# Editing a minibinder against a Sphingobacterium RNA polymerase

The binder covers a mostly helical surface of the target, where hydrophobic and aromatic side chains lie among charged ones. The target is an RNA polymerase sequence from Sphingobacterium, possibly a single domain, and the binder has 82 residues.

Target: MTDLQLIESLKGDSQTGFVTIYHRLNKQVFFFILRYIKETDLAEEILADVFVKVWNRRMDFHAMESLRAFVYIAAKNASLNAIRSQRAKGVQEPISEYEDLLTDDKDAFSMMIHAELIHAIFSEVEKLPLKQKQVFNLTYVEDKTVDEIAAELAMSPTSVYTNRSRAISTIRHLLKAKNSLMLISFLTLVGLK

Starting binder: GEAEEAFVERVTRAIRALFPGLGDELSPEDVARPTREFLRRLRAEGDSSSEEDFLTELFLVLLLAVYRVERRVARRRRRAAQ

Folding the sequences together gives this model.
């Protein structure tokens, strides 16, 4: 289903578009909320409230990009309101980085792009051949050395290097194909001068 | 050498500028350390990738480094709640 078809389905008389959008976004949005909210139950409640707002305003969306922006802004605002409520009840003094986050919606947009990229990366890793997936996760998620991975997977160090190189090539292709503004900005700031 | 450290500093500034909302939670060393490890690995492995491919792979490494910082912040918040 294309992005346009999803938006049209969301406006229709069926919940299929809404359910599909929820399944595509819920994990990234939950992960985003956890940057602000330490209590898992509260983070779940905020996630649910955000998607209730999506449903209630479904007729207002005309593109997936604006829907995604709305979701992350709503999630940020709900999270900040929850922090303020905890602070008003005499909970510990706020951490200064939370106060910095309150002042810039550009920060929410950057964190949205990052959360979506991380989700795309791990989703693609799940599709990799088993050895490549294992080597990727042990290297980048668990921070293991080539020798540790070789021992754990009963393979040569050369095989660990080969599988890692193949995994990285696949993920590099994914990142370039997404043509993310964040990747373009990084390449511009670092690699061209 | 001096060129390598200038590159590491440039990468560090770029990544921290892309994630202003993390503030002090994303320290310069959170970026510099994985950047140096990446460069060390490439020297040992003899990578012949294009400059764009090299930087895209570095970007991937650093997205994951930022992800680890986010997990650390989440764990710290959970411990503070208990």

Every structure and outcome here comes from computer prediction, with nothing measured in a laboratory. Each step edits the best design so far and is compared with it. Residues belong to the binder unless marked as the target's.

## Step 1: Leu22 to Met, Leu55 to Phe

If the starting binder acquires these edits, which way does binding move?

Prediction: Probably nowhere. In helix 3, Phe55 keeps leucine's contact with target Leu187 and also reaches target Val190, while Val11 loses that valine. Loop residue 22 goes from grazing the target to making no lasting contact. The starting design stays.

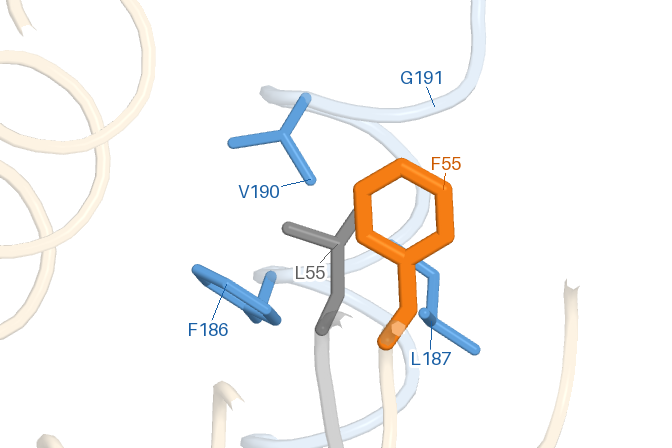
Leu55 to Phe near target Leu187 and Val190, with the old side chain gray, the new one orange and target residues blue. These views use one predicted model apiece and draw its polar contacts as dashes; the description keeps to bonds found in a majority of the models.

## Step 2: Glu70 to Tyr, Arg77 to Phe

Is there any binding penalty from these helix 3 edits?

Prediction: Yes, a large one. Tyr70 lies against target Met111 and His114, giving up glutamate's salt bridge to target Arg35 and hydrogen bond to His114. Phe77 meets target Leu34 and Arg35, where arginine only brushed target Tyr36. Two new rings may suit this partly polar region poorly, so the pair is dropped.

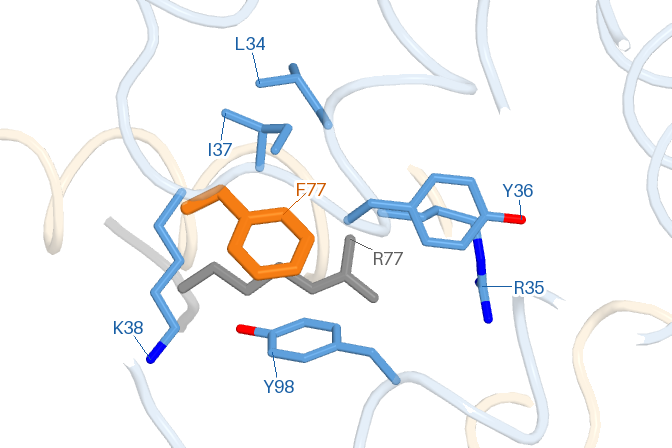
Arg77 to Phe near target Leu34, Arg35 and Tyr36.

## Step 3: Leu18 to Ile, Pro20 to Asn

What would you expect from applying these edits?

Prediction: Weaker binding, most likely. Ile18, in helix 1, retains target Met182 and Phe186 and adds Ser185, while loop residue 20 loses its faint contact with target Asp107. Farther away, Leu60 and Tyr67 lose hydrophobic partners, perhaps through a subtle change in fit. Neither edit is kept.

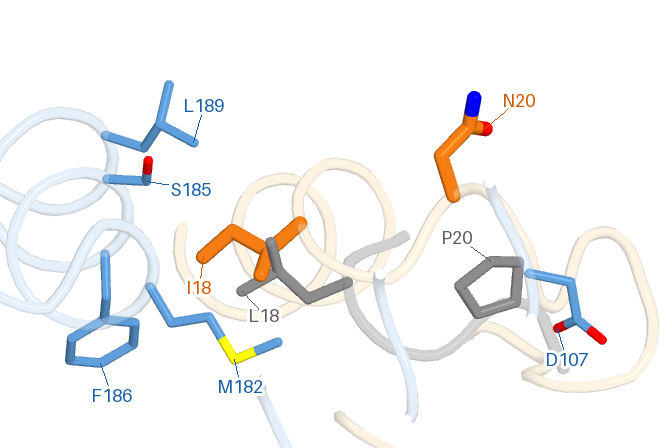
Leu18 to Ile and Pro20 to Asn near target Asp107, Met182 and Phe186.

## Step 4: Phe7 to Leu, Glu70 to Leu

Do these edits leave affinity intact?

Prediction: Yes, roughly. Leu7, in helix 1, no longer reaches target Val190. Leu70 trades glutamate's polar bonds for contact with target Tyr98, Leu101 and Met111. The salt bridge to target Arg35 therefore seems replaceable, and its loss alone probably does not explain step 2. The starting design remains.

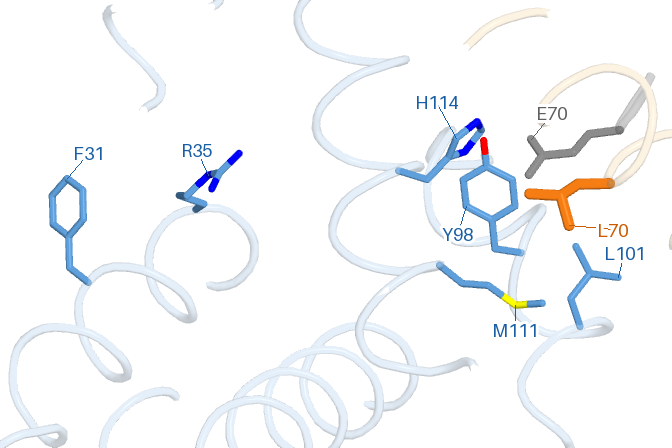
Glu70 to Leu near target Arg35, Tyr98, Leu101 and Met111.

## Step 5: Pro20 to Ala, Leu22 to Phe

Do these loop edits give better affinity than the best design so far has?

Prediction: No, about equal affinity. Ala20, like proline, only skims the target. Phe22 settles against target Met111 and His114, but Glu70 loses its bonds to target Arg35 and His114, possibly cancelling the gain. The edits are set aside.

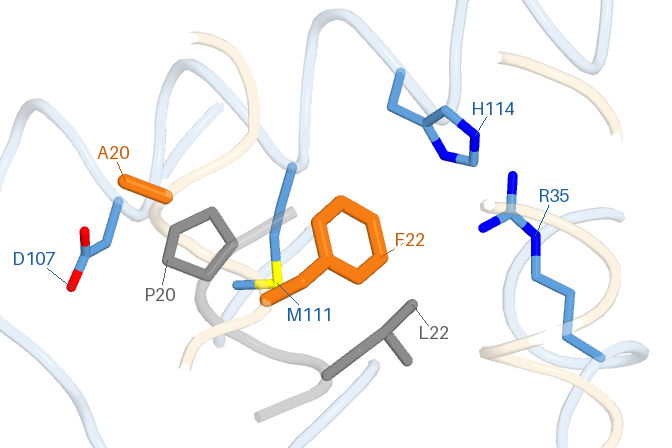
Leu22 to Phe and Pro20 to Ala near target Asp107, Met111 and His114.

## Step 6: Glu37 to Arg, Leu64 to Phe

How do these edits alter the interaction with the target?

Prediction: The interaction is enhanced. In helix 2, Glu37 had no lasting partner, whereas Arg37 forms a salt bridge and a backbone hydrogen bond with target Asp143. In helix 3, Phe64 keeps leucine's neighbours, target Phe122, Phe136 and Tyr140, and adds Ile118, Ile121 and Val141. Matching a charge and filling a hydrophobic pocket could both help, though their shares are unknown. Both edits carry forward.

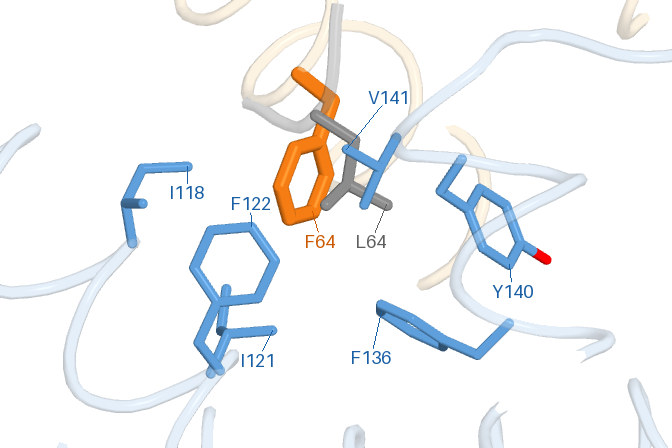
Leu64 to Phe among target Ile118, Ile121, Phe122, Phe136, Tyr140 and Val141.

## Step 7: Ser48 to Asn, Phe64 to Lys

If the best design so far takes on these edits, which way does binding move?

Prediction: Sharply downward. Lys64 abandons the hydrophobic contacts, bonding instead to target Asp143 and the backbone of target Tyr140 and Val141, and the binder shifts position. Loop residue 48 loses only a light touch on target Tyr161. The cost of burying a charge makes lysine the likelier cause. The step 6 design stays.

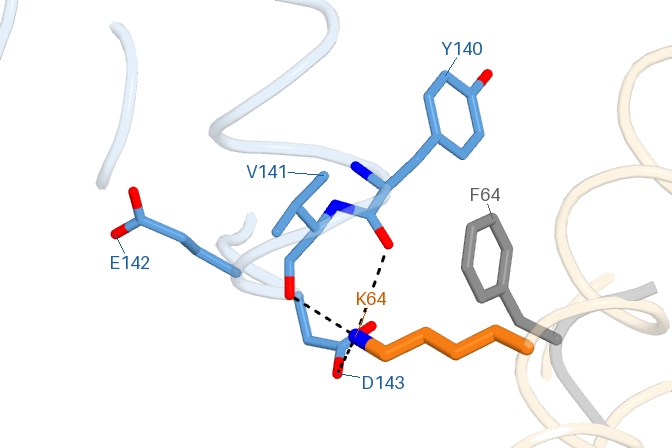
Phe64 to Lys near target Tyr140, Val141 and Asp143, with the old binder overlaid on the new pose.

## Step 8: Phe19 to Lys, Arg68 to Asp

Do these edits carry a binding penalty?

Prediction: Yes, they do. Loop residue Phe19 rested against target Ser110, His114 and Met182, but lysine offers just a hydrogen bond to Ser110. Asp68, in helix 3, loses arginine's salt bridge to target Asp143 and hydrogen bonds to the backbone of target Tyr140 and Val141. The binder moves, perhaps partly through repulsion between the aspartates. Both edits are discarded.

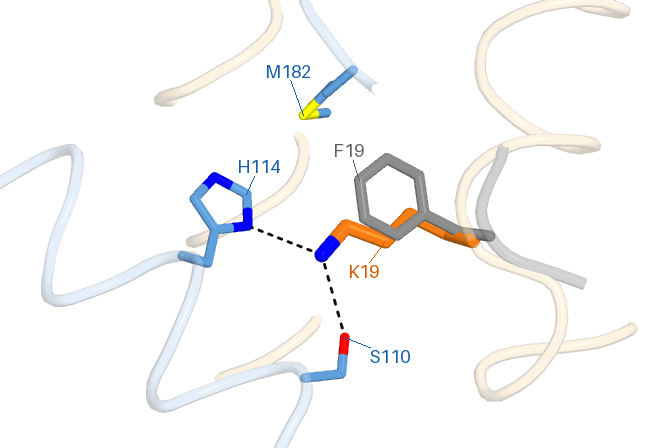
Phe19 to Lys near target Ser110, His114 and Met182, with the old binder overlaid on the new pose.

## Step 9: Tyr67 to Gln, Arg68 to Met

What should happen to binding with these helix 3 edits?

Prediction: Expect it to weaken. Tyr67 spanned target Arg35, Ile118, Phe122 and Val141, whereas glutamine hardly reaches the surface. Met68 finds no stable partner to replace arginine's polar bonds. Either loss could account for the decline, and neither edit is kept.

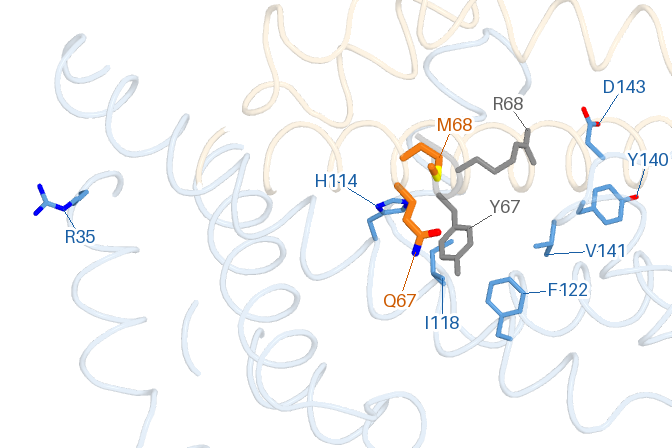
Tyr67 to Gln and Arg68 to Met near target Ile118, Phe122, Val141 and Asp143.

## Step 10: Phe59 to Leu, Leu60 to Phe

Does affinity survive this exchange within helix 3?

Prediction: Yes, essentially intact. Leu59 releases target Leu117, Leu175 and Met182, keeps Leu183 and picks up Phe186. Phe60 adds target Ile121 and Ile168 to leucine's contacts. Both positions stay hydrophobic, so losses and gains may balance. The step 6 design remains.

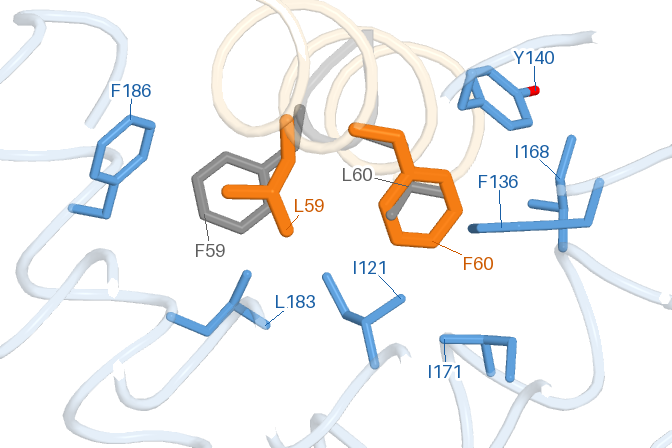
Phe59 to Leu and Leu60 to Phe near target Ile121, Ile168, Leu183 and Phe186.

## Step 11: Leu63 to Asn, Ala81 to Gln

Do these helix 3 edits improve affinity?

Prediction: No, it is about equal. Asn63 preserves the backbone hydrogen bond with target His114 and swaps target Leu117 for Phe186. Gln81 loses alanine's contact with target Ile83. Neither original side chain seems essential, but the edits are not adopted.

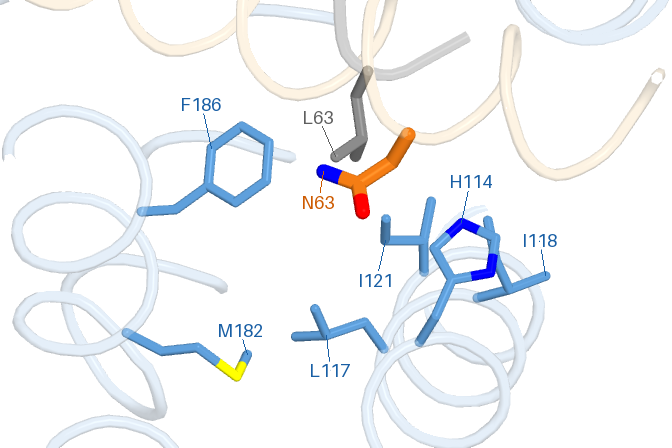
Leu63 to Asn near target His114, Leu117 and Phe186.

## Step 12: Leu63 to Tyr, Tyr67 to Trp

What do these edits do to the interaction?

Prediction: They diminish it. Tyr63 keeps leucine's contacts and adds target Met182, which Phe59 loses. Trp67 exchanges target Arg35 for His114 while retaining tyrosine's hydrophobic partners. The contacts give no clear explanation, though larger rings one turn apart may crowd each other. The pair is dropped.

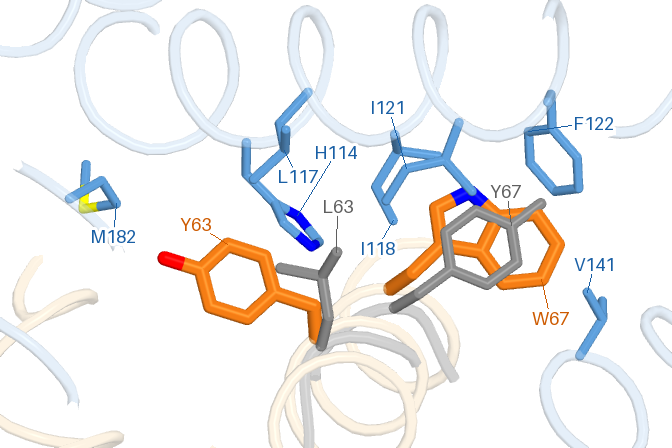
Leu63 to Tyr and Tyr67 to Trp near target His114, Ile118, Phe122 and Met182.

## Step 13: Thr56 to Ile, Phe59 to Ala

With these helix 3 edits, in which direction does binding go?

Prediction: Upward, most likely. Thr56 touched target Ile168 and Arg172, while the more hydrophobic Ile56 lies against target Arg172, Lys176 and Leu183. Ala59 gives up phenylalanine's broad contacts and meets only target Phe186. Isoleucine may suit the nonpolar stems of the basic residues, and removing the ring may ease the fit, but neither edit is tested alone. Both carry forward.

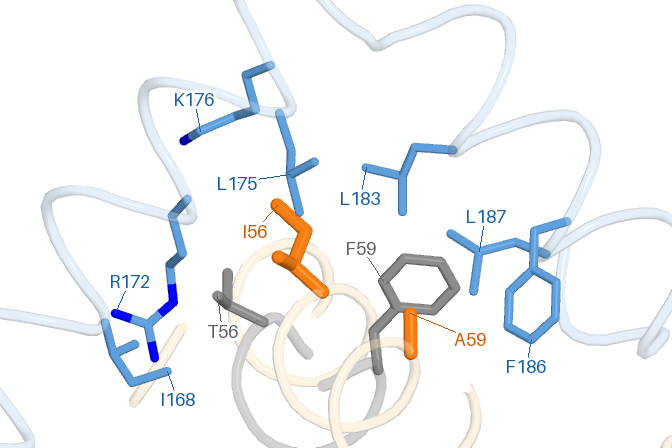
Thr56 to Ile and Phe59 to Ala near target Arg172, Lys176, Leu183 and Phe186.

## Step 14: Glu52 to Leu, Ala80 to Gln

Is there a binding cost to these helix 3 edits?

Prediction: Yes, there is. Residue 52 still rests against target Lys176, and residue 80 still just grazes target Arg87, so the contacts do not explain it. Losing a negative charge beside that lysine is one possibility. The step 13 design stays.

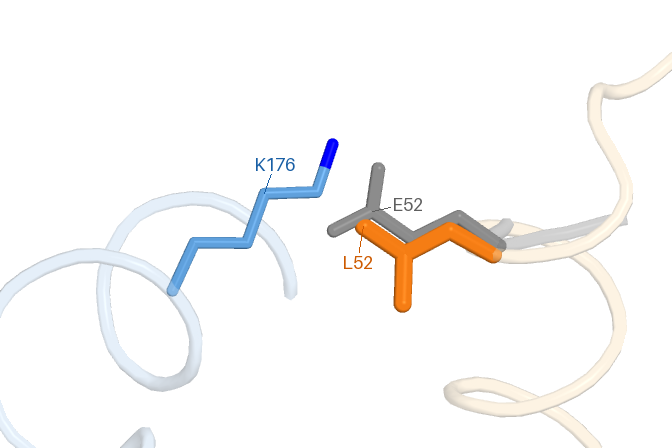
Glu52 to Leu beside target Lys176.

## Step 15: Leu18 to Ile, Glu57 to Arg

What binding would you expect after these edits?

Prediction: Probably weaker binding. In helix 3, Glu57 made a hydrogen bond to target Tyr140 and a salt bridge with target Arg172. Arg57 loses both, touches target Ile168 and brings a like charge near Arg172. Ile18 loses target Val190 and also features in the predicted decline of step 3, so either edit may contribute. Neither is kept.

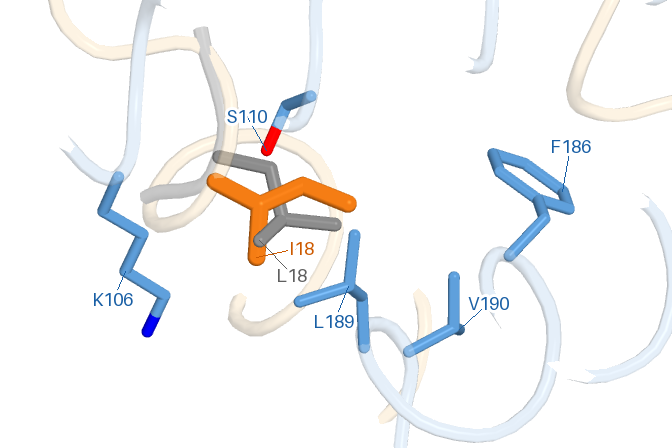
Leu18 to Ile near target Ser110, Leu189 and Val190.

## Step 16: Arg77 to Asn, Arg78 to His

Is affinity preserved with these edits near the end of helix 3?

Prediction: Yes, more or less. Asn77 loosens the contact with target Leu80. His78 loses arginine's hydrogen bond to the backbone of target Tyr36 and its contact with target Ile83, but may relieve repulsion from target Lys38. The step 13 design remains.

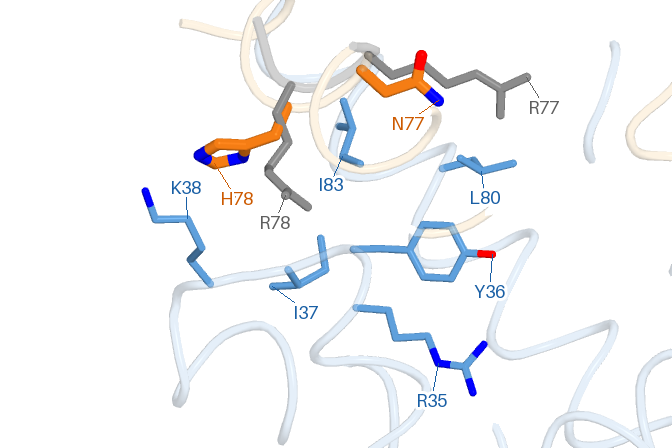
Arg77 to Asn and Arg78 to His near target Tyr36, Lys38, Leu80 and Ile83.

## Step 17: Pro20 to Ser, Ala74 to Glu

Do these edits give higher affinity than the best design so far has?

Prediction: No, about the same. Loop residue 20 eases away from target Asp107, and Glu74, in helix 3, loses alanine's contact with target Tyr36. These contacts appear to contribute little, and the edits are left out.

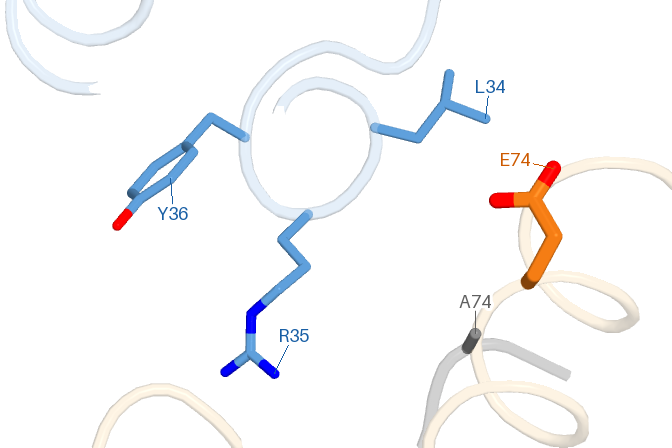
Ala74 to Glu near target Leu34, Arg35 and Tyr36.

## The best design

The step 13 design is the best overall, carrying Glu37 to Arg, Thr56 to Ile, Phe59 to Ala and Leu64 to Phe. Its interface is modelled with confidence, and it is predicted to bind far better than the starting binder.

Final binder: GEAEEAFVERVTRAIRALFPGLGDELSPEDVARPTRRFLRRLRAEGDSSSEEDFLIELALVLLFAVYRVERRVARRRRRAAQ

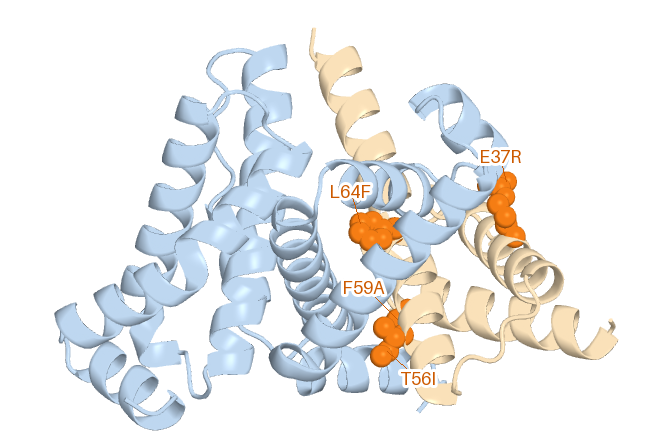
The final complex, with the target pale blue, the binder pale orange and the changed side chains as orange spheres.

## What this target wants

The predictions favor a hydrophobic face on helix 3, with Phe64 in the pocket around target Ile121, Phe122 and Phe136, flanked by Leu60 and Tyr67. They also favor Ile56 together with a small Ala59 beside target Leu183 and Phe186.

Around that core, the favored design has complementary charges: Arg37 and Arg68 near target Asp143, and Glu52 and Glu57 near target Lys176 and Arg172. It also retains Leu18 and Phe19. Positions 20, 22, 77 and 78 accept some substitutions with little predicted effect.

The predictions argue against lysine at 64, charge reversal at 57 or 68, and added aromatic bulk at 63 with 67 or at 70 with 77. Since all edits come in pairs, these preferences for individual positions remain inferences.